User: The target is a carboxymuconolactone decarboxylase-like domain-containing protein, and the binder is a nanobody.

Target sequence: MSGSDEGSADRLREFTEFRQRMNQRILAEPNQVVRRFFALDTQTYQAGTLDVKTKELLGLVASMVLRCDDCISYHVAQCKEAGVSREEFFETFSVGLVVGGSIVIPHLRRAVDFLDQLESGAQAPAPHAHD

Starting nanobody: QVQLVETGGGLVQPGGSLRLSCTASGFILVFSNMNWVRQAPGKGLEWLSGIYSLNDLKYYADSVKGRFTISRDNAKNTLYLQMNSLQPDDTAVYFCAKEDRKYNSKYIPDKKYIWGQGTQVTVSS

The two are predicted to dock like this:
């Protein structure tokens, strides 16, 4: 047993593998509206008057209020890439809770679990699974 | 600490193919915006291709479109550049680059990158 990160790596791996596989499948279709929407989504989160960190935190809180677990997981990952601290995460979560009410709590549990997985996954020695 | 290590360069004849690899450590590659850039002898940097973390969209410079393919393997934390139909003017040092998204961009017009060491590709008879 390779320490405390085995369960964390499974959920992170499953999210990233499914997302990448299905995005490739979706973008293989010749539908220009879908392709252009994906491009606009990327463009939205590039730095502008608001920096990347601020835009990703806005996406995170909006996703929490909408209760989209995959959107939340993605924005947690992007916030971490943008240097958001654990304290900043929880302040953002508190905005989501106040705006969305108690129905956000189950999604908050999943968001914190995913954040913990990202922190453990970054410390893992290799991308290969424990066999 | 973030590190990028390119491999797979070498000498190849015109019309040949090579696959470059960029192994990442210190971050999860699939959540990062990744790019390939090259520098030919005596020339500036030329952006070739990028892949975005959000939606896996791939972009190519006109000079390589149809010949080069960017991809990544999440399990190996590795970015790839498949290069086909290579010509002598593809001779260059090839770098992978990670966008560093921690910057406040209020008045910073250029994106910041973390670079690998580069790998030499030489296309000649």
């Amino acid at each position: 047993m390779s320490g405390s990160d085995e369960g964390s790596a499974d959920r992170l791996r499953e999210f990233t593998e499914f997302r990448q596989r299905m995005n490739q499948r979706i973008l293989a279709e010749p539908n220009q509206v879908v392709r252009r929407f994906f491009a606009l989504d990327t463009q939205t989160y590039q730095a502008g008057t608001l920096d990347v960190k601020t835009k990703e935190l806005l996406g995170l809180v909006a996703s929490m209020v909408l209760r989209c677990d995959d959107c939340i997981s993605y924005h947690v990952a992007q916030c971490k890439e943008a240097g958001v601290s654990r304290e900043e995460f929880f302040e953002t979560f508190s905005v989501g809770l106040v705006v969305g009410g108690s129905i956000v709590i189950p999604h908050l549990r999943r968001a914190v679990d995913f954040l913990d997985q990202l922190e453990s996954g970054a410390q893992a020695p290799a991308p290969h699974a424990h066999d | 600490q973030v590190q990028l290590v390119e491999t797979g360069g070498g000498l190849v004849q015109p019309g040949g193919s090579l696959r470059l690899s960029c192994t990442a450590s210190g971050f999860i590659l699939v959540f990062s915006n990744m790019n390939w850039v090259r520098q030919a002898p005596g020339k500036g940097l030329e952006w070739l291709s990028g892949i975005y973390s959000l939606n896996d969209l791939k972009y190519y410079a006109d000079s390589v479109k149809g010949r080069f393919t960017i991809s990544r393997d999440n399990a190996k934390n590795t970015l790839y550049l498949q290069m086909n139909s290579l010509q002598p003017d593809d001779t260059a040092v090839y770098f992978c680059a990670k966008e560093d998204r921690k910057y406040n961009s209020k008045y910073i017009p250029d994106k910041k990158y973390i670079w690998g060491q580069g790998t030499q590709v030489t296309v000649s008879s």

How does this design sit on the target?

Advisor: It lies against a mostly helical surface. In CDR1, F31 nestles among target L12, F15, T16, A77 and L118. CDR2 combines hydrogen bonds with packing around target R19, F38, T42 and Y74. In CDR3, K98 and R101 form salt bridges with target E81 and E56, respectively. Numbering is sequential along each chain, not by an antibody scheme.

All structures and binding outcomes here are computed, not measured. Each trial is compared with the reference, meaning the best design so far.

User: The first trial is Y103F, at a CDR3 tyrosine with no stable target contact. What consequence does it have for binding?

Advisor: Predicted binding is essentially unchanged. The phenylalanine finds no lasting partner either, so the hydroxyl seems to matter little. The starting design remains the reference.

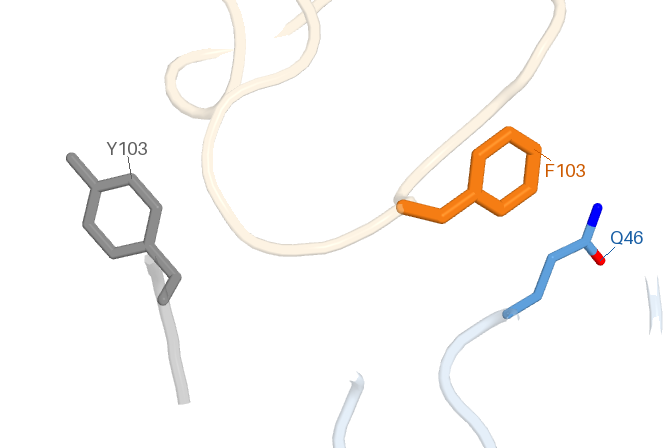
Binder Y103F near target Q46, with the old side chain overlaid in gray, the new one in orange and the target in blue. In every panel, a dashed line is a polar contact in that particular model; a bond that most other predictions lack is treated as absent in the text.

User: Binder N55 packs against target F38 and hydrogen-bonds to its backbone and to T42. Binder K102 rests on target G83, while S105 grazes target A47 and D51. Any benefit from N55F+K102L+S105R?

Advisor: None; the set is a predicted liability and is dropped. F55 lies against target F38 and D41, L102 meets target A82, and R105 only brushes target D51. A phenyl ring cannot replace the amide's hydrogen bonds, which may explain the loss, though no substitution is isolated.

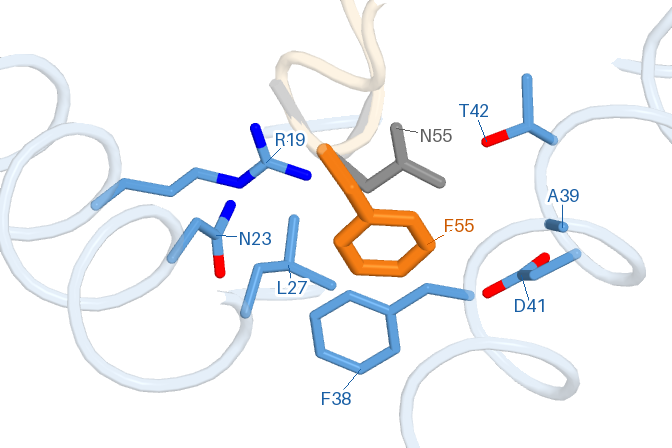
Binder N55F among target residues including F38, D41 and T42.

User: Binder L57 sits against target L27, F38 and A39. What's the binding outcome of L57F?

Advisor: A predicted reduction, so leucine stays. F57 retains only target L27. Binder Y52 and N55 also lose their contacts with target T42, and F31 loses its backbone hydrogen bond to target Q78. The larger, flat ring probably fits this patch poorly and disturbs the surrounding interface.

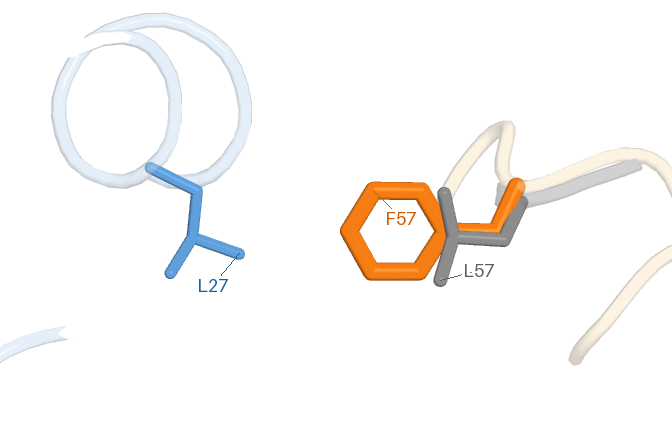
Binder L57F, old and new overlaid, beside target L27.

User: Binder D56 hydrogen-bonds to target Q24. Does D56N improve complementarity?

Advisor: No, modelled binding worsens, and aspartate stays. The variant cannot be placed reliably, so its contacts are unknown. Asparagine is nearly the same size but neutral, suggesting that the charge or the carboxylate's hydrogen-bonding pattern matters.

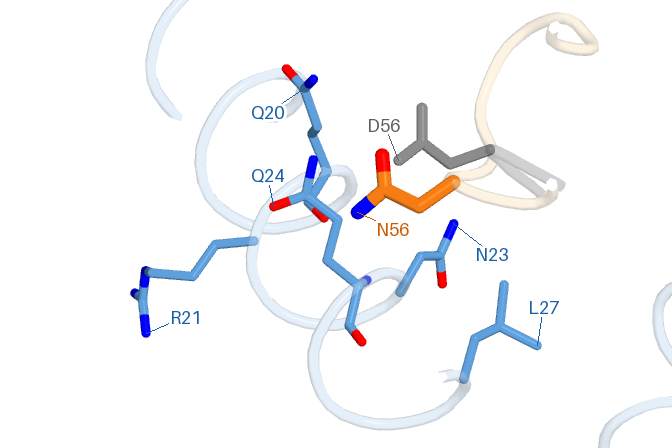
Binder D56N superimposed on the reference pose, near target R21, N23 and Q24.

User: Binder N55 bonds to target F38 and T42, D56 bonds to target Q24, and S105 skims target A47 and D51. Give me a call on N55V+D56Y+S105L: keep, cut, or indifferent?

Advisor: Cut; predicted binding is far worse. No dependable pose emerges. Replacing neighbouring hydrogen-bonding side chains in CDR2 is a plausible cause, but the individual effects cannot be separated.

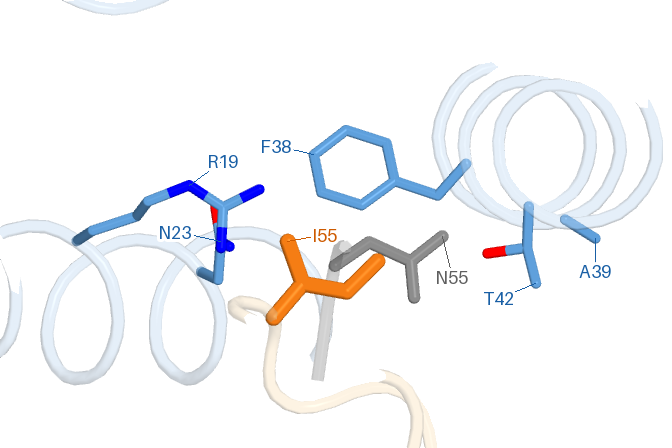
Binder N55V+D56Y near target Q24, F38 and T42.

User: Binder S32 hydrogen-bonds to target E81, with N55 still bonded to target F38 and T42, and K102 against target G83. What does S32H+N55I+K102V do to binding?

Advisor: Binding is predicted to become much weaker, and the set is discarded. Its placement is too uncertain to read contacts from. Isoleucine lacks the amide of N55, and histidine may crowd the space serine occupies, but both explanations are inferences.

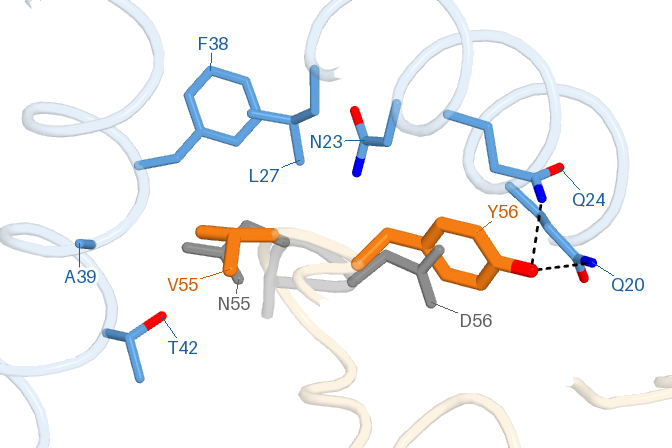
Binder N55I superimposed on the reference pose, near target F38, A39 and T42.

User: Binder S53 hydrogen-bonds to target R19, Y74 and Q78. Binder R101 pairs with target E56, lies against V52, and bonds to Q78 and the Y45 backbone. Binder K102 touches target G83. Any benefit from S53I+R101S+K102F?

Advisor: None; it is a large predicted liability, with no trustworthy pose, and is dropped. Serine has neither the reach nor the charge to maintain the network around R101. That is a likely cost, although the other substitutions could contribute.

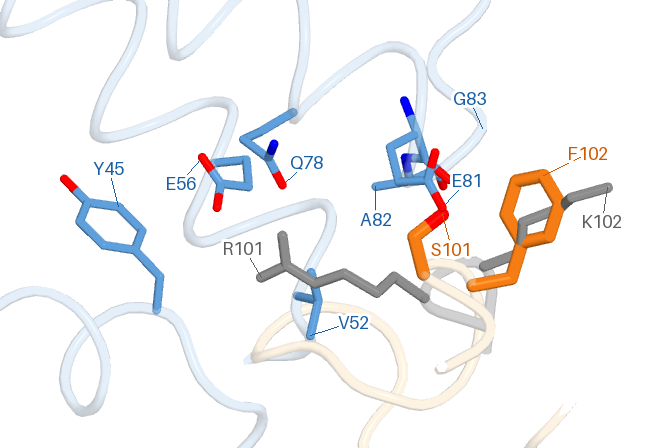
Binder R101S+K102F superimposed on the reference pose, near target Y45, E56, Q78 and G83.

User: Binder Y52 leans on target T42. What's the outcome of Y52S?

Advisor: A reduction in computed binding, so tyrosine stays. S52 makes no persistent contact, and the backbone of binder R72 loses its hydrogen bond to target Q20. Serine is probably too short to supply the ring's packing.

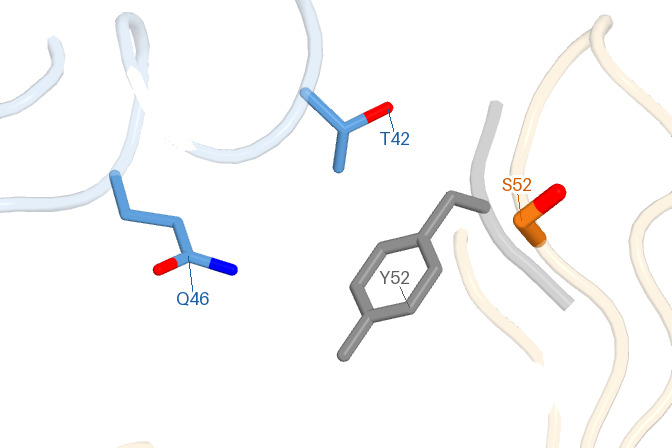
Binder Y52S beside target T42 and Q46.

User: Binder S53 bonds to target R19, Y74 and Q78, whereas binder Y103 and I108 have no regular partners. Does S53G+Y103S+I108P improve the fit?

Advisor: No, predicted binding is about the same, and the reference stands. None of the new residues holds a target contact, and binder Y52 leaves target T42. The contacts do not explain why these losses cost so little.

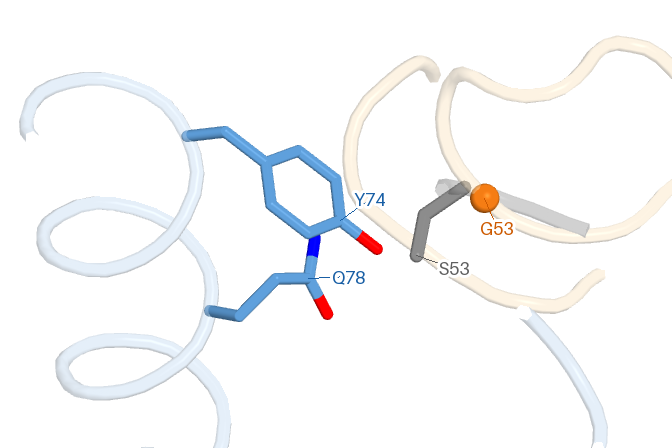
Binder S53G beside target Y74 and Q78.

User: N104 in CDR3 just grazes target D51. Keep, cut, or indifferent on N104P?

Advisor: Keep; predicted binding improves, and this becomes the reference. P104 packs against target A47, while binder R101 gains contact with target A82. Proline offers a small nonpolar surface suited to alanine, and its restricted backbone may hold the loop in a useful shape.

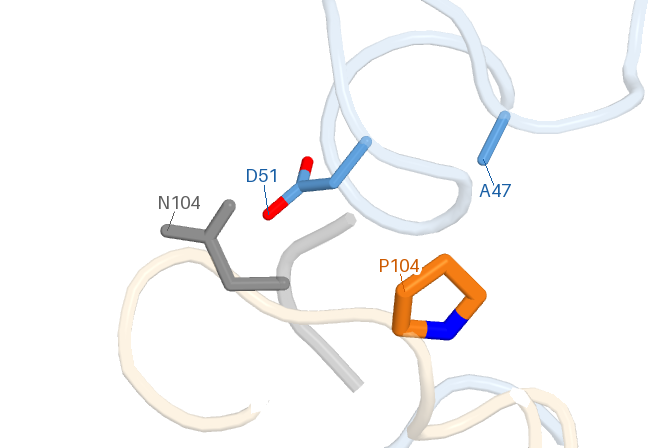
Binder N104P beside target A47 and D51.

User: In this reference, binder V30 rests on target T16, S32 only brushes target E81, and Y52 meets target T42. What consequence does V30S+S32N+Y52N have?

Advisor: Modelled binding becomes weaker, so the set is not kept. S30 skims target T16 and Q20, N32 skims target E81, and N52 has no steady partner. The pose shifts: binder F31 loses target L12 and its bond to Q78, while picking up R19. Trading packing surfaces for small polar groups may loosen the seating, though no single substitution can be blamed.

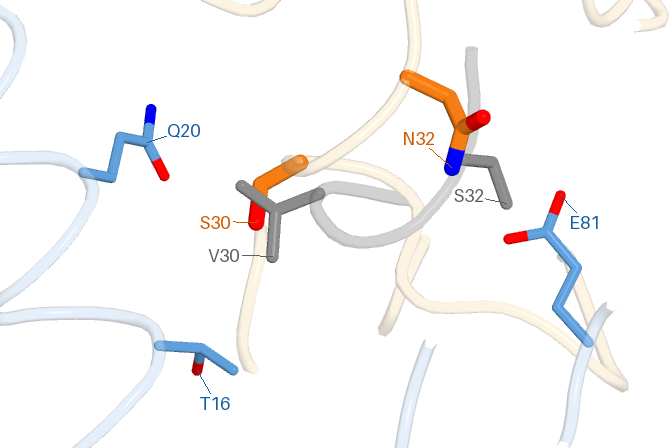
Binder V30S+S32N near target T16, Q20 and E81.

User: Binder L54 lies against target D41 and Y74, and its backbone bonds to target R19, N23 and Y74. Binder K106 and K111 make no lasting contact. Any benefit from L54R+K106R+K111R?

Advisor: Yes, a predicted benefit, and all three join N104P in the reference. R54 keeps those contacts except the bond to target N23, adds packing against target Y45, and forms a salt bridge with target E56. R106 has no stable partner, and R111 only grazes target Q46. Binder D56 now engages target N23, while S53 loses its bond to target Q78.

Arginine's long chain can pack much as leucine does while delivering a positive charge to an acidic patch. That makes L54R the likeliest contributor, although it is not tested alone.

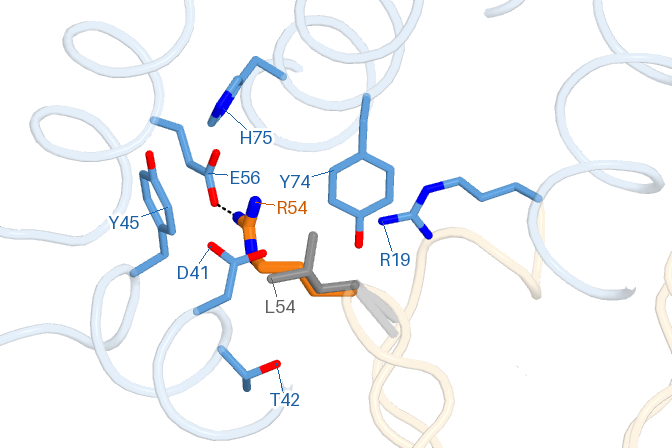
Binder L54R among target residues including D41, Y45, E56 and Y74.

User: Binder G26 brushes target A122, S53 bonds to target R19 and Y74, and P104 sits on target A47. What's the outcome of G26N+S53T+P104V?

Advisor: A large predicted reduction, so the reference holds. N26 lightly touches target A122 and Q123, T53 keeps only the backbone bond to target R19, and V104 meets target V52 instead of A47. Binder D56 and L57 lose target N23 and A39, respectively. Threonine's branch may crowd CDR2, and removing proline may relax CDR3, but their shares are unknown.

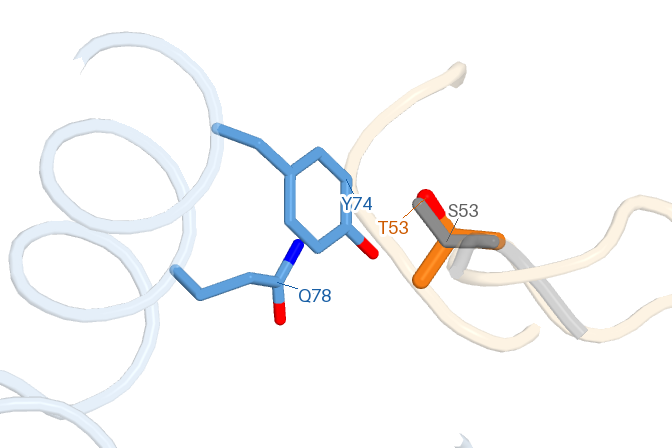
Binder S53T beside target Y74 and Q78.

User: Starting again from binder S53, bonded to target R19 and Y74, does S53A improve complementarity?

Advisor: No, computed binding is about level, and serine stays. A53 bonds to both target residues through its backbone, so the hydroxyl appears dispensable. Glycine and alanine are tolerated here, whereas threonine and isoleucine occur in sets that fare far worse. Small size may therefore be what counts.

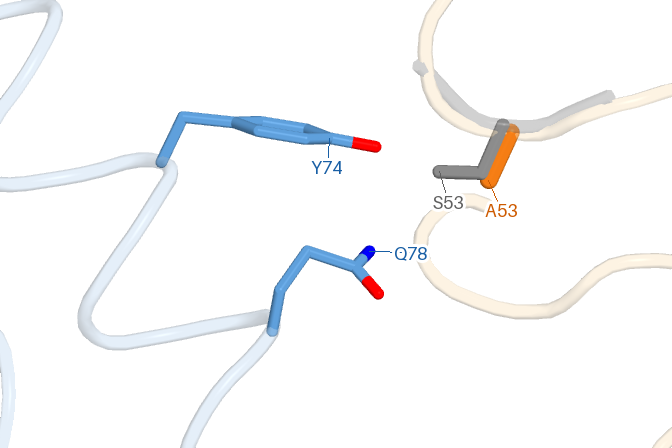
Binder S53A beside target Y74 and Q78.

User: Binder F31 sits among target L12, F15, T16, Y74, A77 and L118, with a backbone bond to Q78. Binder G26 skims target A122, and K102 rests on target A82 and G83. Your call on G26Y+F31A+K102L?

Advisor: Cut; predicted binding worsens sharply, and no reliable placement is found. Alanine would leave the largely hydrophobic pocket around F31 mostly empty. That is the most plausible cause, though the accompanying substitutions may add to it.

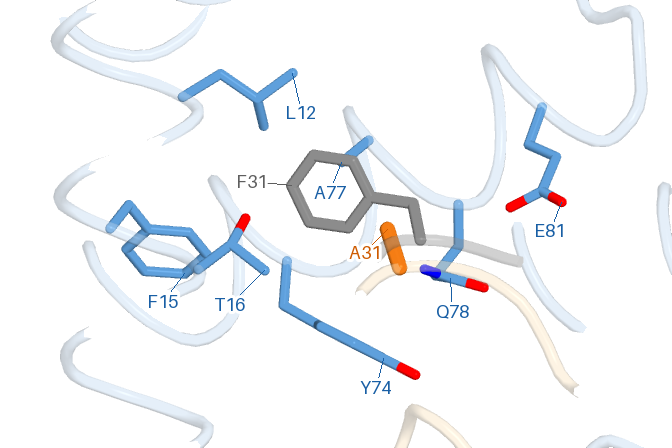
Binder F31A among target residues including L12, F15, Y74 and A77.

User: Which design is best overall?

Advisor: The one carrying L54R+N104P+K106R+K111R. Its predicted binding is far better than that of the starting design, with moderate confidence in the modelled interface.

Final nanobody: QVQLVETGGGLVQPGGSLRLSCTASGFILVFSNMNWVRQAPGKGLEWLSGIYSRNDLKYYADSVKGRFTISRDNAKNTLYLQMNSLQPDDTAVYFCAKEDRKYPSRYIPDRKYIWGQGTQVTVSS

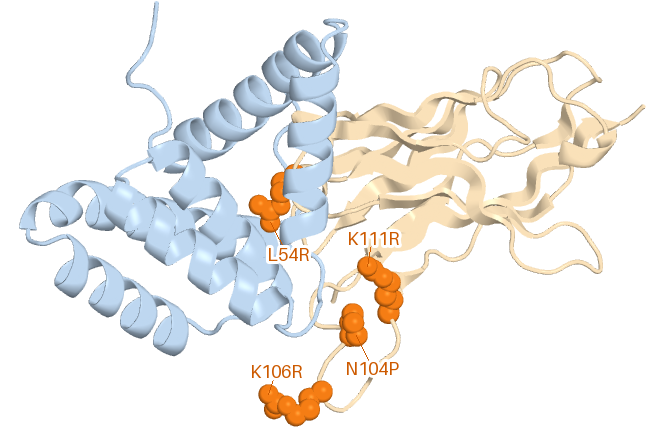
The whole final complex, with the target pale blue, the binder pale orange and side chains that differ from the start as orange spheres.

User: What does this target want from a binder?

Advisor: The predictions favor a large hydrophobic side chain at binder position 31, filling the pocket by target L12, F15 and A77. They also favor long, positive side chains facing the target's acids: R54 and R101 toward target E56, and K98 toward target E81. These preferences rest on contacts and combined substitutions, and K98 is never varied.

Single substitutions give firmer support to tyrosine at binder position 52 against target T42, aspartate at 56 near target N23 and Q24, leucine at 57 against target L27 and A39, and proline at 104 against target A47. Binder position 53 appears to need a small residue, and 55 an amide that can bond to target T42 and the F38 backbone.

The predictions argue against hydrophobic replacements at binder position 55, branching at 53, neutralizing 56, a bulkier ring at 57, and shortening the side chains at 31, 52 or 101.